# Editing an antibody Fv against a bacterial SUF system NifU family Fe-S cluster assembly protein

Target sequence: MYKEEILEHFKNPRNKGVIEKPSVRVSVKNALCGDAITLTLAIRGDKIEDIKFSGIGCALVTASASLLTEHLKGKSVKILNDINDTFVLKLLGGEITPARIGCALLPLKALKQIKK

Starting Fv: VH: EVQLQESGPSLVKPSQTLSLTCSVTGDSFEFSFLSWIRKFPGNKLEYMGYIYGASDIYYHPSLKSRISITRDTSKNQYYLQLNSVTTEDTATYYCARDIQDYWGQGTSVTVSS VL: DIVLTQSPATLSVTPGDSVSLSCRASQSVAAYLHWYQQKSHESPRLLIKYAIMRESGIPSRFSGSGSGTDFTLSINSVETEDFGMYFCQQWNFTTGTFGGGTKLEIK

Folding the sequences together gives this model.
């Protein structure tokens, strides 16, 4: 069962879209279900000034991306080295089945492809 | 590469306080669960608790009255304090991170007169 | 309190055999079931997280399955380096409980 916060972020995702001239663009696909996400970041100095996501995904992918991008916006780019699956899963909360953990972590997987 | 290393005494007398240090290299603490786990004689593992961030702390209920986990981010260290130890606290103590994907080597602690 | 029951307590096999280790939880733990290997005089090593996700660097002969209350660690074609203790752990950011372990030993 998904928490109300997950459903709210699915219905009203923050930071959905594409940054046209991004500092960084990364994309990943979940081979099991075909979900795909692209992240674009605008980095100024050591700060994530803006971050947006786009793609095709289920409610959990969308909610995860919405929550994660909101937490990263305005933070030092160094945060990208420190975030991990436990951080994301703690943000999402709720009871997630094993089959859905990969969906929940797809935005994180994209972030981990970012070269410093 | 993340590395964890426990340090502290190997022998503690009953009723004293056990104090252990975990030194962490290769990463920051900000978004990590920093845990203590012990292994008793007989291969039984007990999750003792964690500290996450500045103030998110969990202790195993059986230890709650005598355990303290703290950290010092300037030294990249976190600490276990276990008060009023008995021989039942004899164990190998491990520090570990997150879903315990990184473990220290363990330090053997004997509680004996 | 969540109790994890591992079975069997000891599993004696010949290298090359395939085996399954069971972990049963007294109540649902959703995906928050993790598997560890511990060899003599070593620290535990994370094998599988979230019931089914193999940790980086873990050989593909290890796999996890199950959800909720019934979980299985499978080892296809056991190698001599695989003998040792195997523990399941429930951990969900607030509580943690380890199972009693399964000893995998050479026949």
């Amino acid at each position: 069962m998904y928490k109300e916060e997950i459903l709210e972020h699915f219905k009203n995702p923050r930071n959905k879209g594409v940054i046209e001239k991004p500092s960084v663009r990364v994309s990943v696909k979940n081979a099991l279900c075909g979900d795909a996400i692209t992240l674009t970041l605008a980095i100024r100095g050591d700060k994530i000034e803006d971050i947006k996501f786009s793609g095709i995904g289920c409610a959990l992918v969308t909610a995860s991306a919405s929550l994660l991008t909101e937490h990263l916006k305005g933070k030092s780019v160094k945060i990208l080295n420190d975030i991990n699956d436990t951080f994301v899963l703690k943000l999402l909360g709720g009871e997630i089945t094993p089959a859905r953990i990969g969906c929940a972590l797809l935005p994180l997987k994209a972030l981990k492809q970012i070269k410093k | 590469e993340v590395q964890l290393q426990e340090s502290g005494p190997s022998l503690v007398k009953p009723s004293q306080t056990l104090s252990l240090t975990c030194s962490v290299t290769g990463d920051s603490f900000e978004f990590s669960f920093l845990s203590w786990i012990r292994k008793f004689p007989g291969n039984k593992l007990e999750y003792m608790g964690y500290i996450y961030g500045a103030s998110d702390i969990y202790y195993h209920p059986s230890l709650k009255s005598r355990i303290s986990i703290t950290r010092d981010t300037s030294k990249n260290q976190y600490y276990l304090q276990l008060n009023s130890v008995t021989t039942e606290d004899t164990a190998t103590y491990y520090c570990a991170r997150d879903i315990q994907d990184y473990w220290g080597q363990g330090t053997s602690v004997t509680v004996s007169s | 309190d969540i109790v994890l029951t591992q079975s069997p307590a000891t599993l004696s096999v010949t290298p090359g055999d395939s085996v399954s280790l069971s972990c049963r939880a007294s109540q649902s733990v959703a995906a928050y079931l993790h598997w560890y290997q511990q060899k003599s005089h070593e620290s535990p090593r994370l094998l599988i997280k979230y019931a089914i996700m193999r940790e980086s660097g873990i050989p593909s002969r290890f796999s996890g399955s199950g959800s909720g209350t019934d979980f299985t660690l499978s080892i296809n074609s056991v190698e001599t380096e695989d003998f040792g203790m195997y523990f399941c752990q429930q951990w969900n950011f607030t509580t943690g409980t380890f199972g009693g372990g399964t000893k995998l030993e050479i026949k």

The site on the target ran mainly from Ile79 to Leu105, across helices and loops. In the starting design, the heavy chain covered target Ile79, Asp82, Thr86, Phe87 and Lys90. The light chain met target Asp85, Leu89, the loop at Ile96 and the helix bearing Pro98, Ile101 and Leu105.

All structures and binding outcomes here were computed rather than measured. Numbering is sequential along each chain and follows no antibody scheme. Each round was built on, and compared with, the current lead, initially the starting design.

## Round 1: light-chain Tyr50Met + Ala51Phe

This pair brought a large predicted loss. Light-chain Tyr50 had hydrogen-bonded to target Asp85 and rested against Leu89 and Ile101, while light-chain Ala51 touched target Pro98. The variant could not be placed reliably. Methionine lacks tyrosine's hydroxyl, and phenylalanine needs far more room than alanine, so either edit may have spoiled the fit.

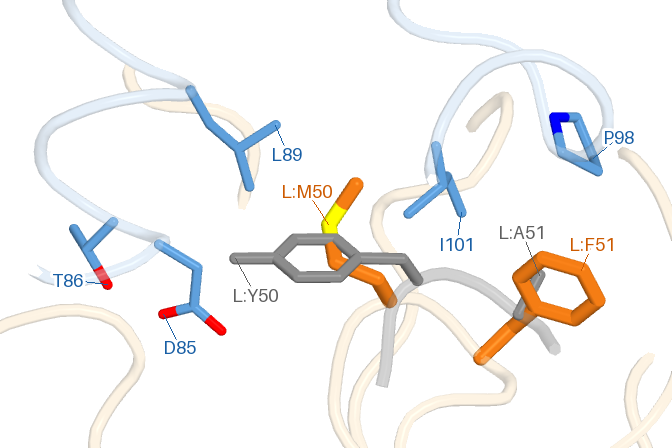
Light-chain Tyr50Met + Ala51Phe, with old side chains in gray, new ones in orange, and target Asp85, Leu89, Pro98 and Ile101 in blue. Each close-up shows one of several predicted models, with close polar atoms joined by dashes; the description keeps to bonds found in a majority of the models.

## Round 2: heavy-chain Ser28Asp + Asp56Leu + light-chain Tyr50Gln

The predicted loss was large, and the Fv adopted a different pose. Heavy-chain position 56 exchanged its salt bridge with target Lys90 for nonpolar contact with Pro98 and Ile101. Heavy-chain position 28, formerly grazing target Asp82, now paired with target Lys109. Light-chain Gln50 left the tyrosine's site and merely brushed target Leu32. Removing two polar anchors may have released the original arrangement.

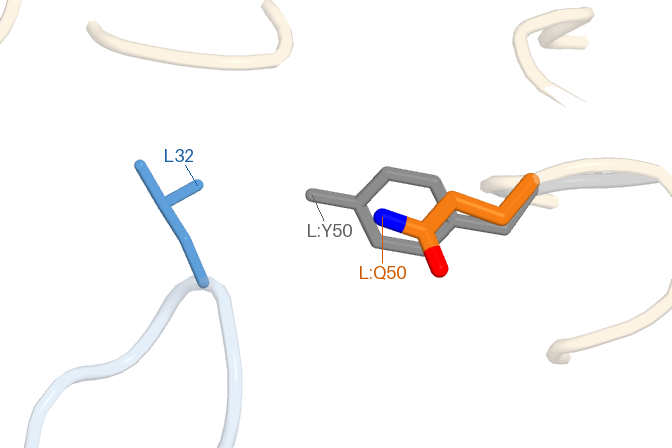
Light-chain Tyr50Gln near target Leu32, with the old binder laid onto the new pose.

## Round 3: heavy-chain Asp27Gly + Tyr52Gln + light-chain Ala31Arg

A large predicted loss followed, with no dependable model of the complex. Heavy-chain Asp27 had scarcely reached target Asn81, but heavy-chain Tyr52 had lain against target Lys90. Light-chain Ala31 had shared a backbone hydrogen bond with target Ile96, close to Thr97, Pro98 and Ile101. Arginine may have been too bulky for so close an approach, although its effect was not isolated.

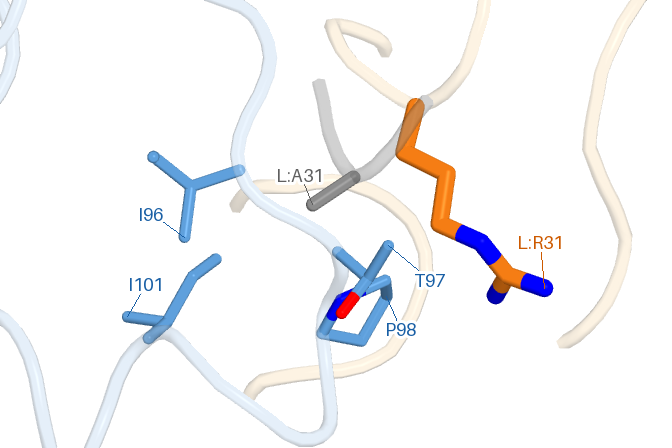
Light-chain Ala31Arg beside target Ile96, Thr97, Pro98 and Ile101.

## Round 4: heavy-chain Ser32Ala + light-chain Tyr32Ile

These edits produced a large predicted loss and left the pose uncertain. Heavy-chain Ser32 had only skimmed target Asn84, as light-chain Tyr32 had target Gly94 and Ile96. Such marginal contacts did not explain the result.

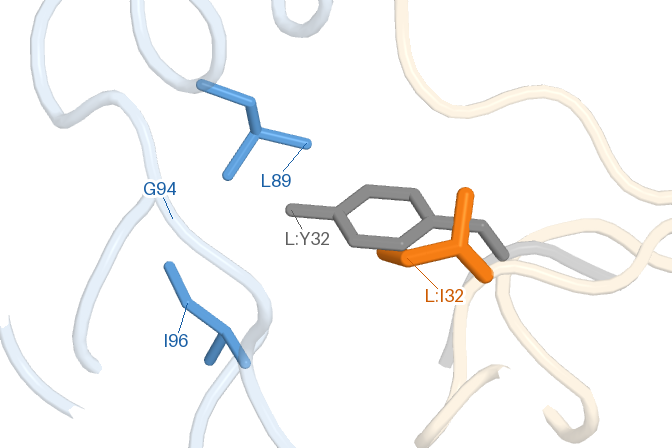
Light-chain Tyr32Ile near target Leu89, Gly94 and Ile96.

## Round 5: heavy-chain Phe31Arg + Asp56Glu

Predicted binding was essentially unchanged, and the current lead stayed. Heavy-chain Arg31 lay against target Ile79, Asp82 and Phe87 as phenylalanine had, perhaps because its long hydrocarbon stem could stand in for the ring. Heavy-chain Glu56 kept the negative charge and the salt bridge to target Lys90.

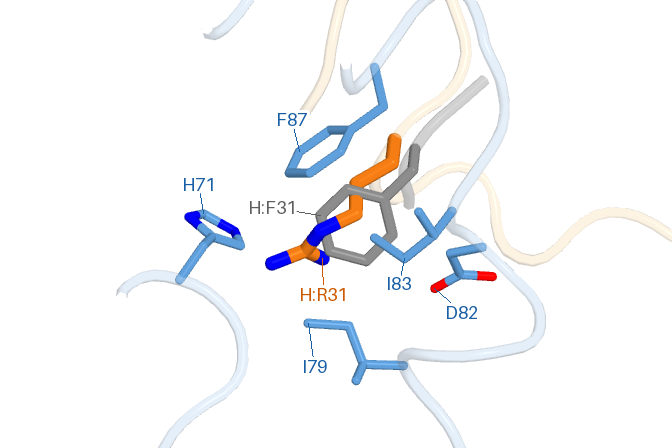
Heavy-chain Phe31Arg among target His71, Ile79, Asp82, Ile83 and Phe87.

## Round 6: light-chain Tyr50His + Met53Leu

The result was a predicted loss. Light-chain His50 kept the hydrogen bond to target Asp85 and the contacts with Leu89 and Ile101, but no longer packed against the aspartate. Light-chain Leu53 reached target Ile101 but, unlike methionine, missed Leu105. The shorter side chains may have covered this surface less well. New contacts elsewhere, including a hydrogen bond from light-chain Tyr32 to the backbone of target Gly94, apparently did not compensate.

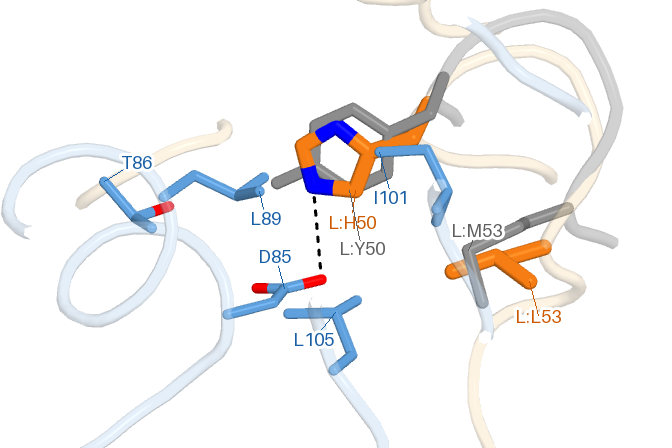
Light-chain Tyr50His + Met53Leu with target Asp85, Leu89, Ile101 and Leu105.

## Round 7: heavy-chain Asp98Asn + light-chain Ala31Gly

This pair brought a predicted gain and was carried forward. Heavy-chain Asn98 stayed against target Thr86 but lacked the aspartate's hydrogen bonds to Asn84 and Thr86. Light-chain Gly31 kept the backbone bond to target Ile96 while giving up the neighboring packing. Heavy-chain Tyr52 lost contact with target Lys90, and light-chain Tyr50 its bond to target Asp85.

In return, heavy-chain Phe31 gained contact with target Ile83 and a backbone hydrogen bond to Asn84. Removing a methyl group, or a negative charge near an acidic stretch, may have let the Fv settle differently, but neither edit could be credited alone.

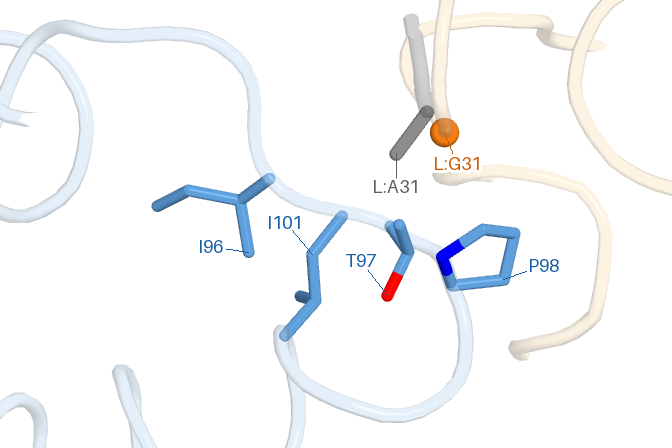
Light-chain Ala31Gly beside target Ile96, Thr97, Pro98 and Ile101.

## Round 8: heavy-chain Glu30Ser + Phe31Tyr

A predicted gain made this variant the current lead. Heavy-chain Tyr31 retained the phenylalanine's contacts and added both packing and a hydrogen bond with target His71. Tyrosine plausibly suited a largely nonpolar patch with a polar partner at its edge. Heavy-chain Ser30 made no lasting contact, but replaced a glutamate that had grazed target Ile79 and, in the starting design, sat near the like charge of target Asp82. The heavy-chain Tyr52 and light-chain Tyr50 interactions lost in round 7 also returned.

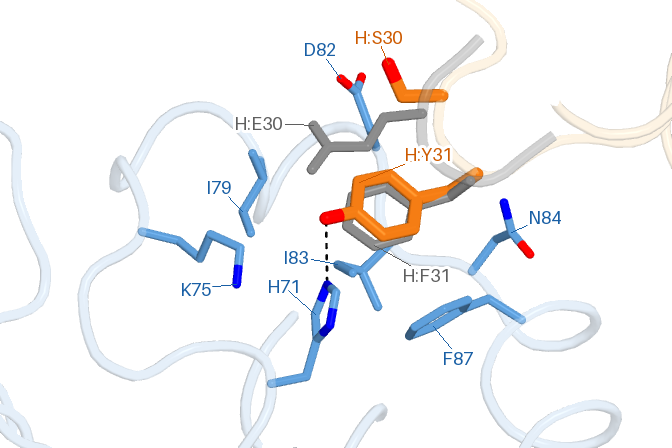
Heavy-chain Glu30Ser + Phe31Tyr with target His71, Ile79, Asp82, Ile83 and Phe87.

## Round 9: heavy-chain Gly53Tyr + Ile99Val + light-chain Tyr32Phe

The prediction hardly moved, and the edits were dropped. Heavy-chain Tyr53, like glycine, found no consistent partner, while heavy-chain Val99 preserved the contact with target Thr86. Light-chain Phe32 still lightly touched target Leu89, Gly94 and Ile96, suggesting that the tyrosine's hydroxyl mattered little.

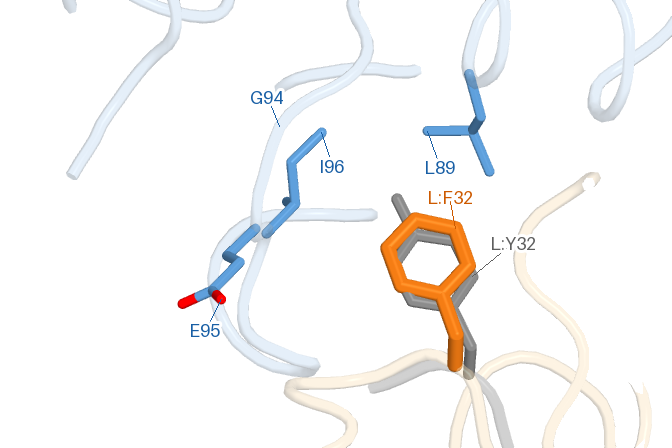
Light-chain Tyr32Phe near target Leu89, Gly94, Glu95 and Ile96.

## Round 10: heavy-chain Asp56Glu + Asn98Asp

Neither a predicted gain nor a loss emerged, so the current lead stood. Heavy-chain Glu56 again paired with target Lys90. Heavy-chain Asn98 had by now formed a hydrogen bond to target Thr86; aspartate bonded to target Asn84 instead and kept the packing. This neutral reversal cautioned against attributing round 7 to asparagine.

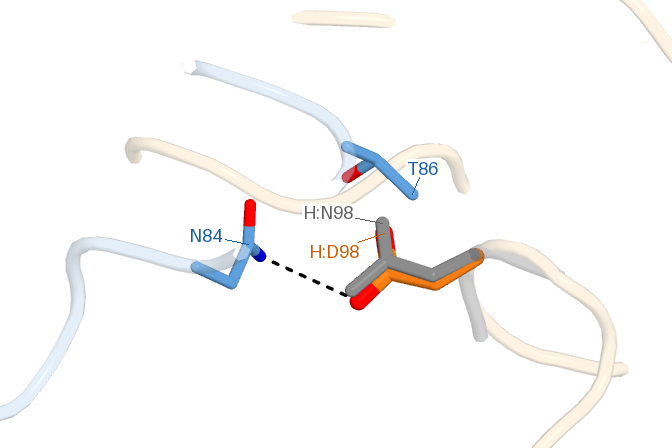
Heavy-chain Asn98Asp beside target Asn84 and Thr86.

## Round 11: heavy-chain Tyr31Trp + Phe33Tyr + light-chain Tyr32Thr

The variant showed a large predicted loss and had no convincing placement. Heavy-chain Tyr31 had fitted among five target residues, where tryptophan may have been too wide and unable to reproduce the bond to His71. Heavy-chain Phe33 had pressed against target Thr86 and Lys90, possibly leaving no room for a hydroxyl. Light-chain position 32 also lost its ring, as in round 4, hinting at a structural role beyond its faint target contacts.

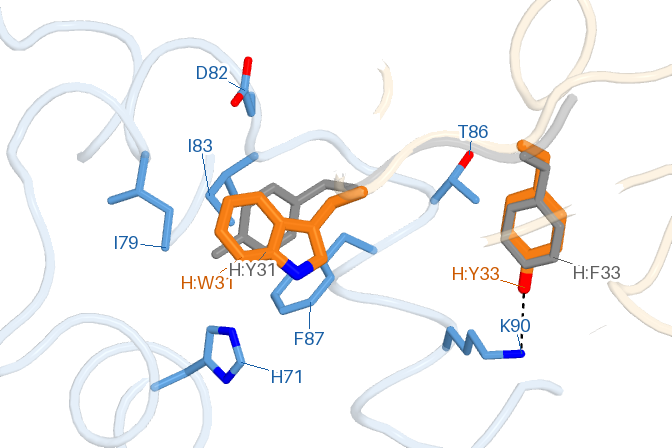
Heavy-chain Tyr31Trp + Phe33Tyr with target His71, Ile79, Thr86, Phe87 and Lys90.

## Round 12: heavy-chain Phe33Val + light-chain Tyr50Glu + Ile52Leu

Together these gave a large predicted loss, without a trustworthy pose. Light-chain Glu50 would have put a negative charge beside target Asp85 and removed the ring covering Leu89 and Ile101. Heavy-chain Val33 offered less surface to target Thr86 and Lys90, and light-chain Leu52 reshaped a side chain that had touched target Pro98. Both repulsion and poorer packing were plausible causes.

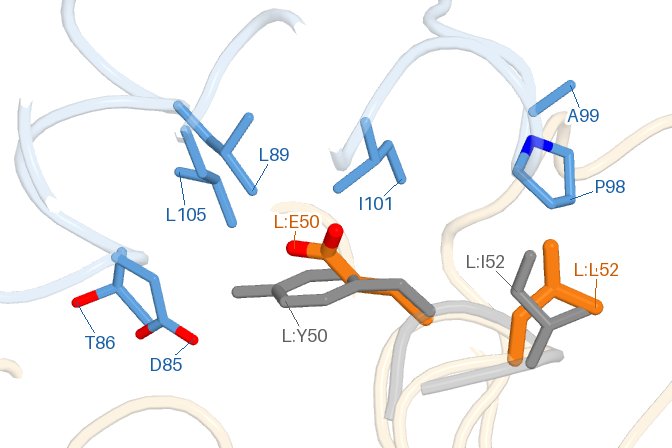
Light-chain Tyr50Glu + Ile52Leu near target Asp85, Leu89, Pro98 and Ile101, with the variant laid onto the earlier design's pose.

## Round 13: heavy-chain Ser32Lys + Leu34Trp + Gly53Tyr

The outcome was a predicted gain, and all three edits entered the current lead. Where serine had only skimmed target Asn84, heavy-chain Lys32 formed a salt bridge with target Asp82, which heavy-chain Ser30 now touched too. Heavy-chain Tyr53 laid its ring against target Phe87. Heavy-chain Trp34, like leucine, made no regular target contact.

The same tyrosine had found no partner in round 9, so its packing probably depended on the accompanying edits. Their individual contributions remained unresolved.

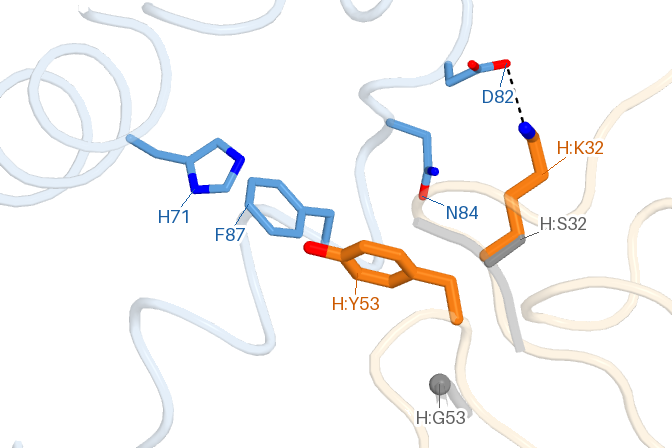
Heavy-chain Ser32Lys + Gly53Tyr with target His71, Asp82, Asn84 and Phe87.

## Round 14: heavy-chain Ser30Thr + light-chain Arg54Leu

Predicted binding held level, and neither edit was kept. Heavy-chain Thr30, another small hydroxyl-bearing residue, met target Asp82 as serine had. Light-chain position 54 made no persistent target contact in either form.

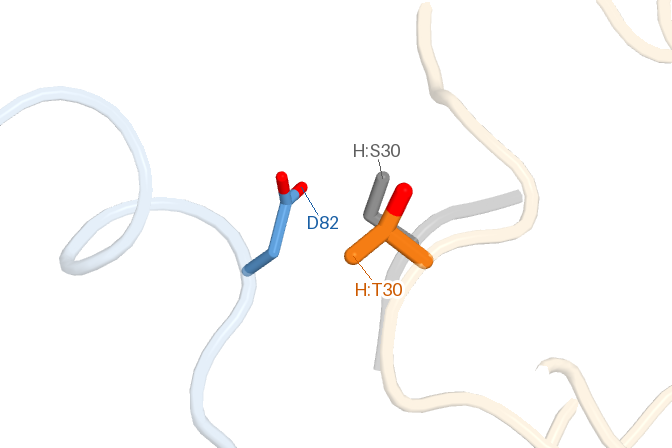
Heavy-chain Ser30Thr beside target Asp82.

## Round 15: light-chain Ala51Leu + Phe93Val

These edits led to a predicted loss. Light-chain Phe93 had spanned target Thr86, Leu89 and Lys90, whereas valine hardly reached Thr86. Light-chain Leu51 still met target Pro98, but light-chain Ile52 and Ser67 no longer did. The larger leucine may have held its neighbors away while the smaller valine left the helix uncovered.

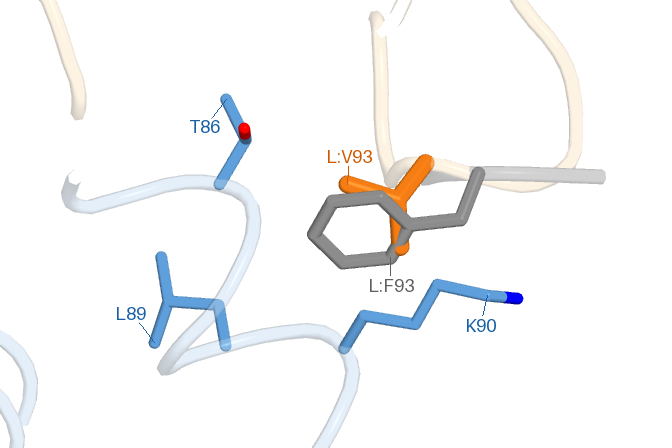
Light-chain Phe93Val with target Thr86, Leu89 and Lys90.

## Round 16: heavy-chain Tyr53Met + light-chain Phe93Arg

A predicted loss left the current lead in place. Heavy-chain Met53 did not maintain the contact with target Phe87, and light-chain Arg93 kept only target Lys90, a like charge. Light-chain Tyr32 gained contact with target Glu95, but other interactions lapsed, including the bond from light-chain Tyr50 to target Asp85. Flexible chains seemed poor substitutes for one or both rings.

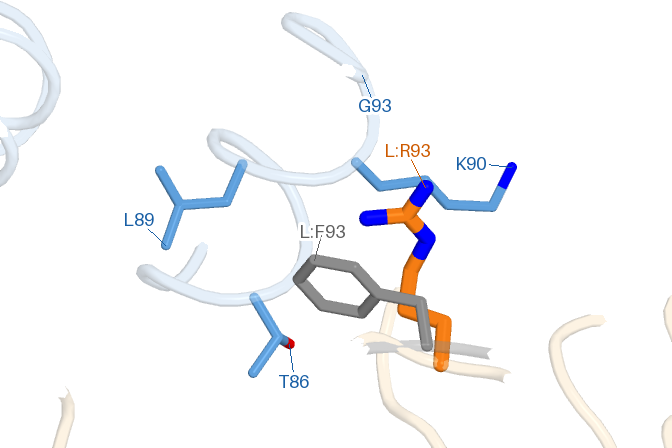
Light-chain Phe93Arg with target Thr86, Leu89, Lys90 and Gly93.

## The resulting design

Final Fv: VH: EVQLQESGPSLVKPSQTLSLTCSVTGDSFSYKFWSWIRKFPGNKLEYMGYIYYASDIYYHPSLKSRISITRDTSKNQYYLQLNSVTTEDTATYYCARNIQDYWGQGTSVTVSS VL: DIVLTQSPATLSVTPGDSVSLSCRASQSVAGYLHWYQQKSHESPRLLIKYAIMRESGIPSRFSGSGSGTDFTLSINSVETEDFGMYFCQQWNFTTGTFGGGTKLEIK

The best design came from round 13. It carried heavy-chain Glu30Ser + Phe31Tyr + Ser32Lys + Leu34Trp + Gly53Tyr + Asp98Asn and light-chain Ala31Gly. Its interface was modelled with confidence, and its predicted gain over the start was large.

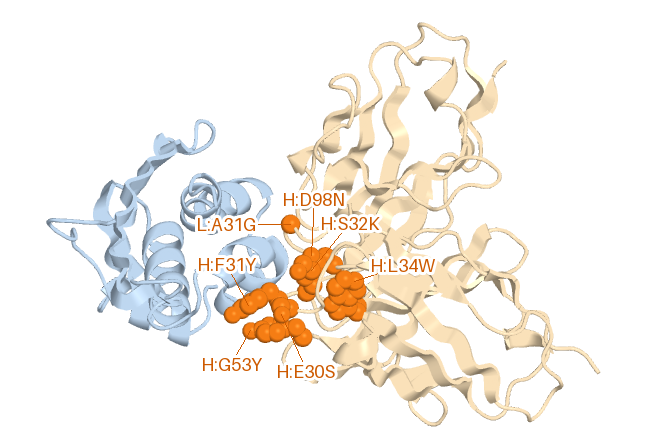
The whole final complex, with the target in pale blue, the binder in pale orange and side chains that differ from the start as orange spheres.

## What the predictions favored for this target

Because edits always came in groups, these preferences are inferences. The predictions favored aromatic rings over the target's helices: light-chain Tyr50 on target Leu89 and Ile101, heavy-chain Phe33 and light-chain Phe93 around target Thr86 and Lys90, and heavy-chain Tyr31 and Tyr53 by target Phe87. Heavy-chain Tyr31 and light-chain Tyr50 also supplied hydrogen bonds to target His71 and Asp85, respectively.

Complementary charges surrounded this packing: heavy-chain Lys32 for target Asp82, light-chain Lys49 for target Asp85, and either acidic residue at heavy-chain position 56 for target Lys90. Small residues suited light-chain positions 31 and 51, beside target Ile96 and Pro98, and a small neutral one suited heavy-chain position 30.

The predictions argued against crowding those two light-chain positions, placing acidic side chains against target Asp82 or Asp85, replacing light-chain Tyr50 or heavy-chain Phe33, and removing the rings at light-chain positions 32 and 93.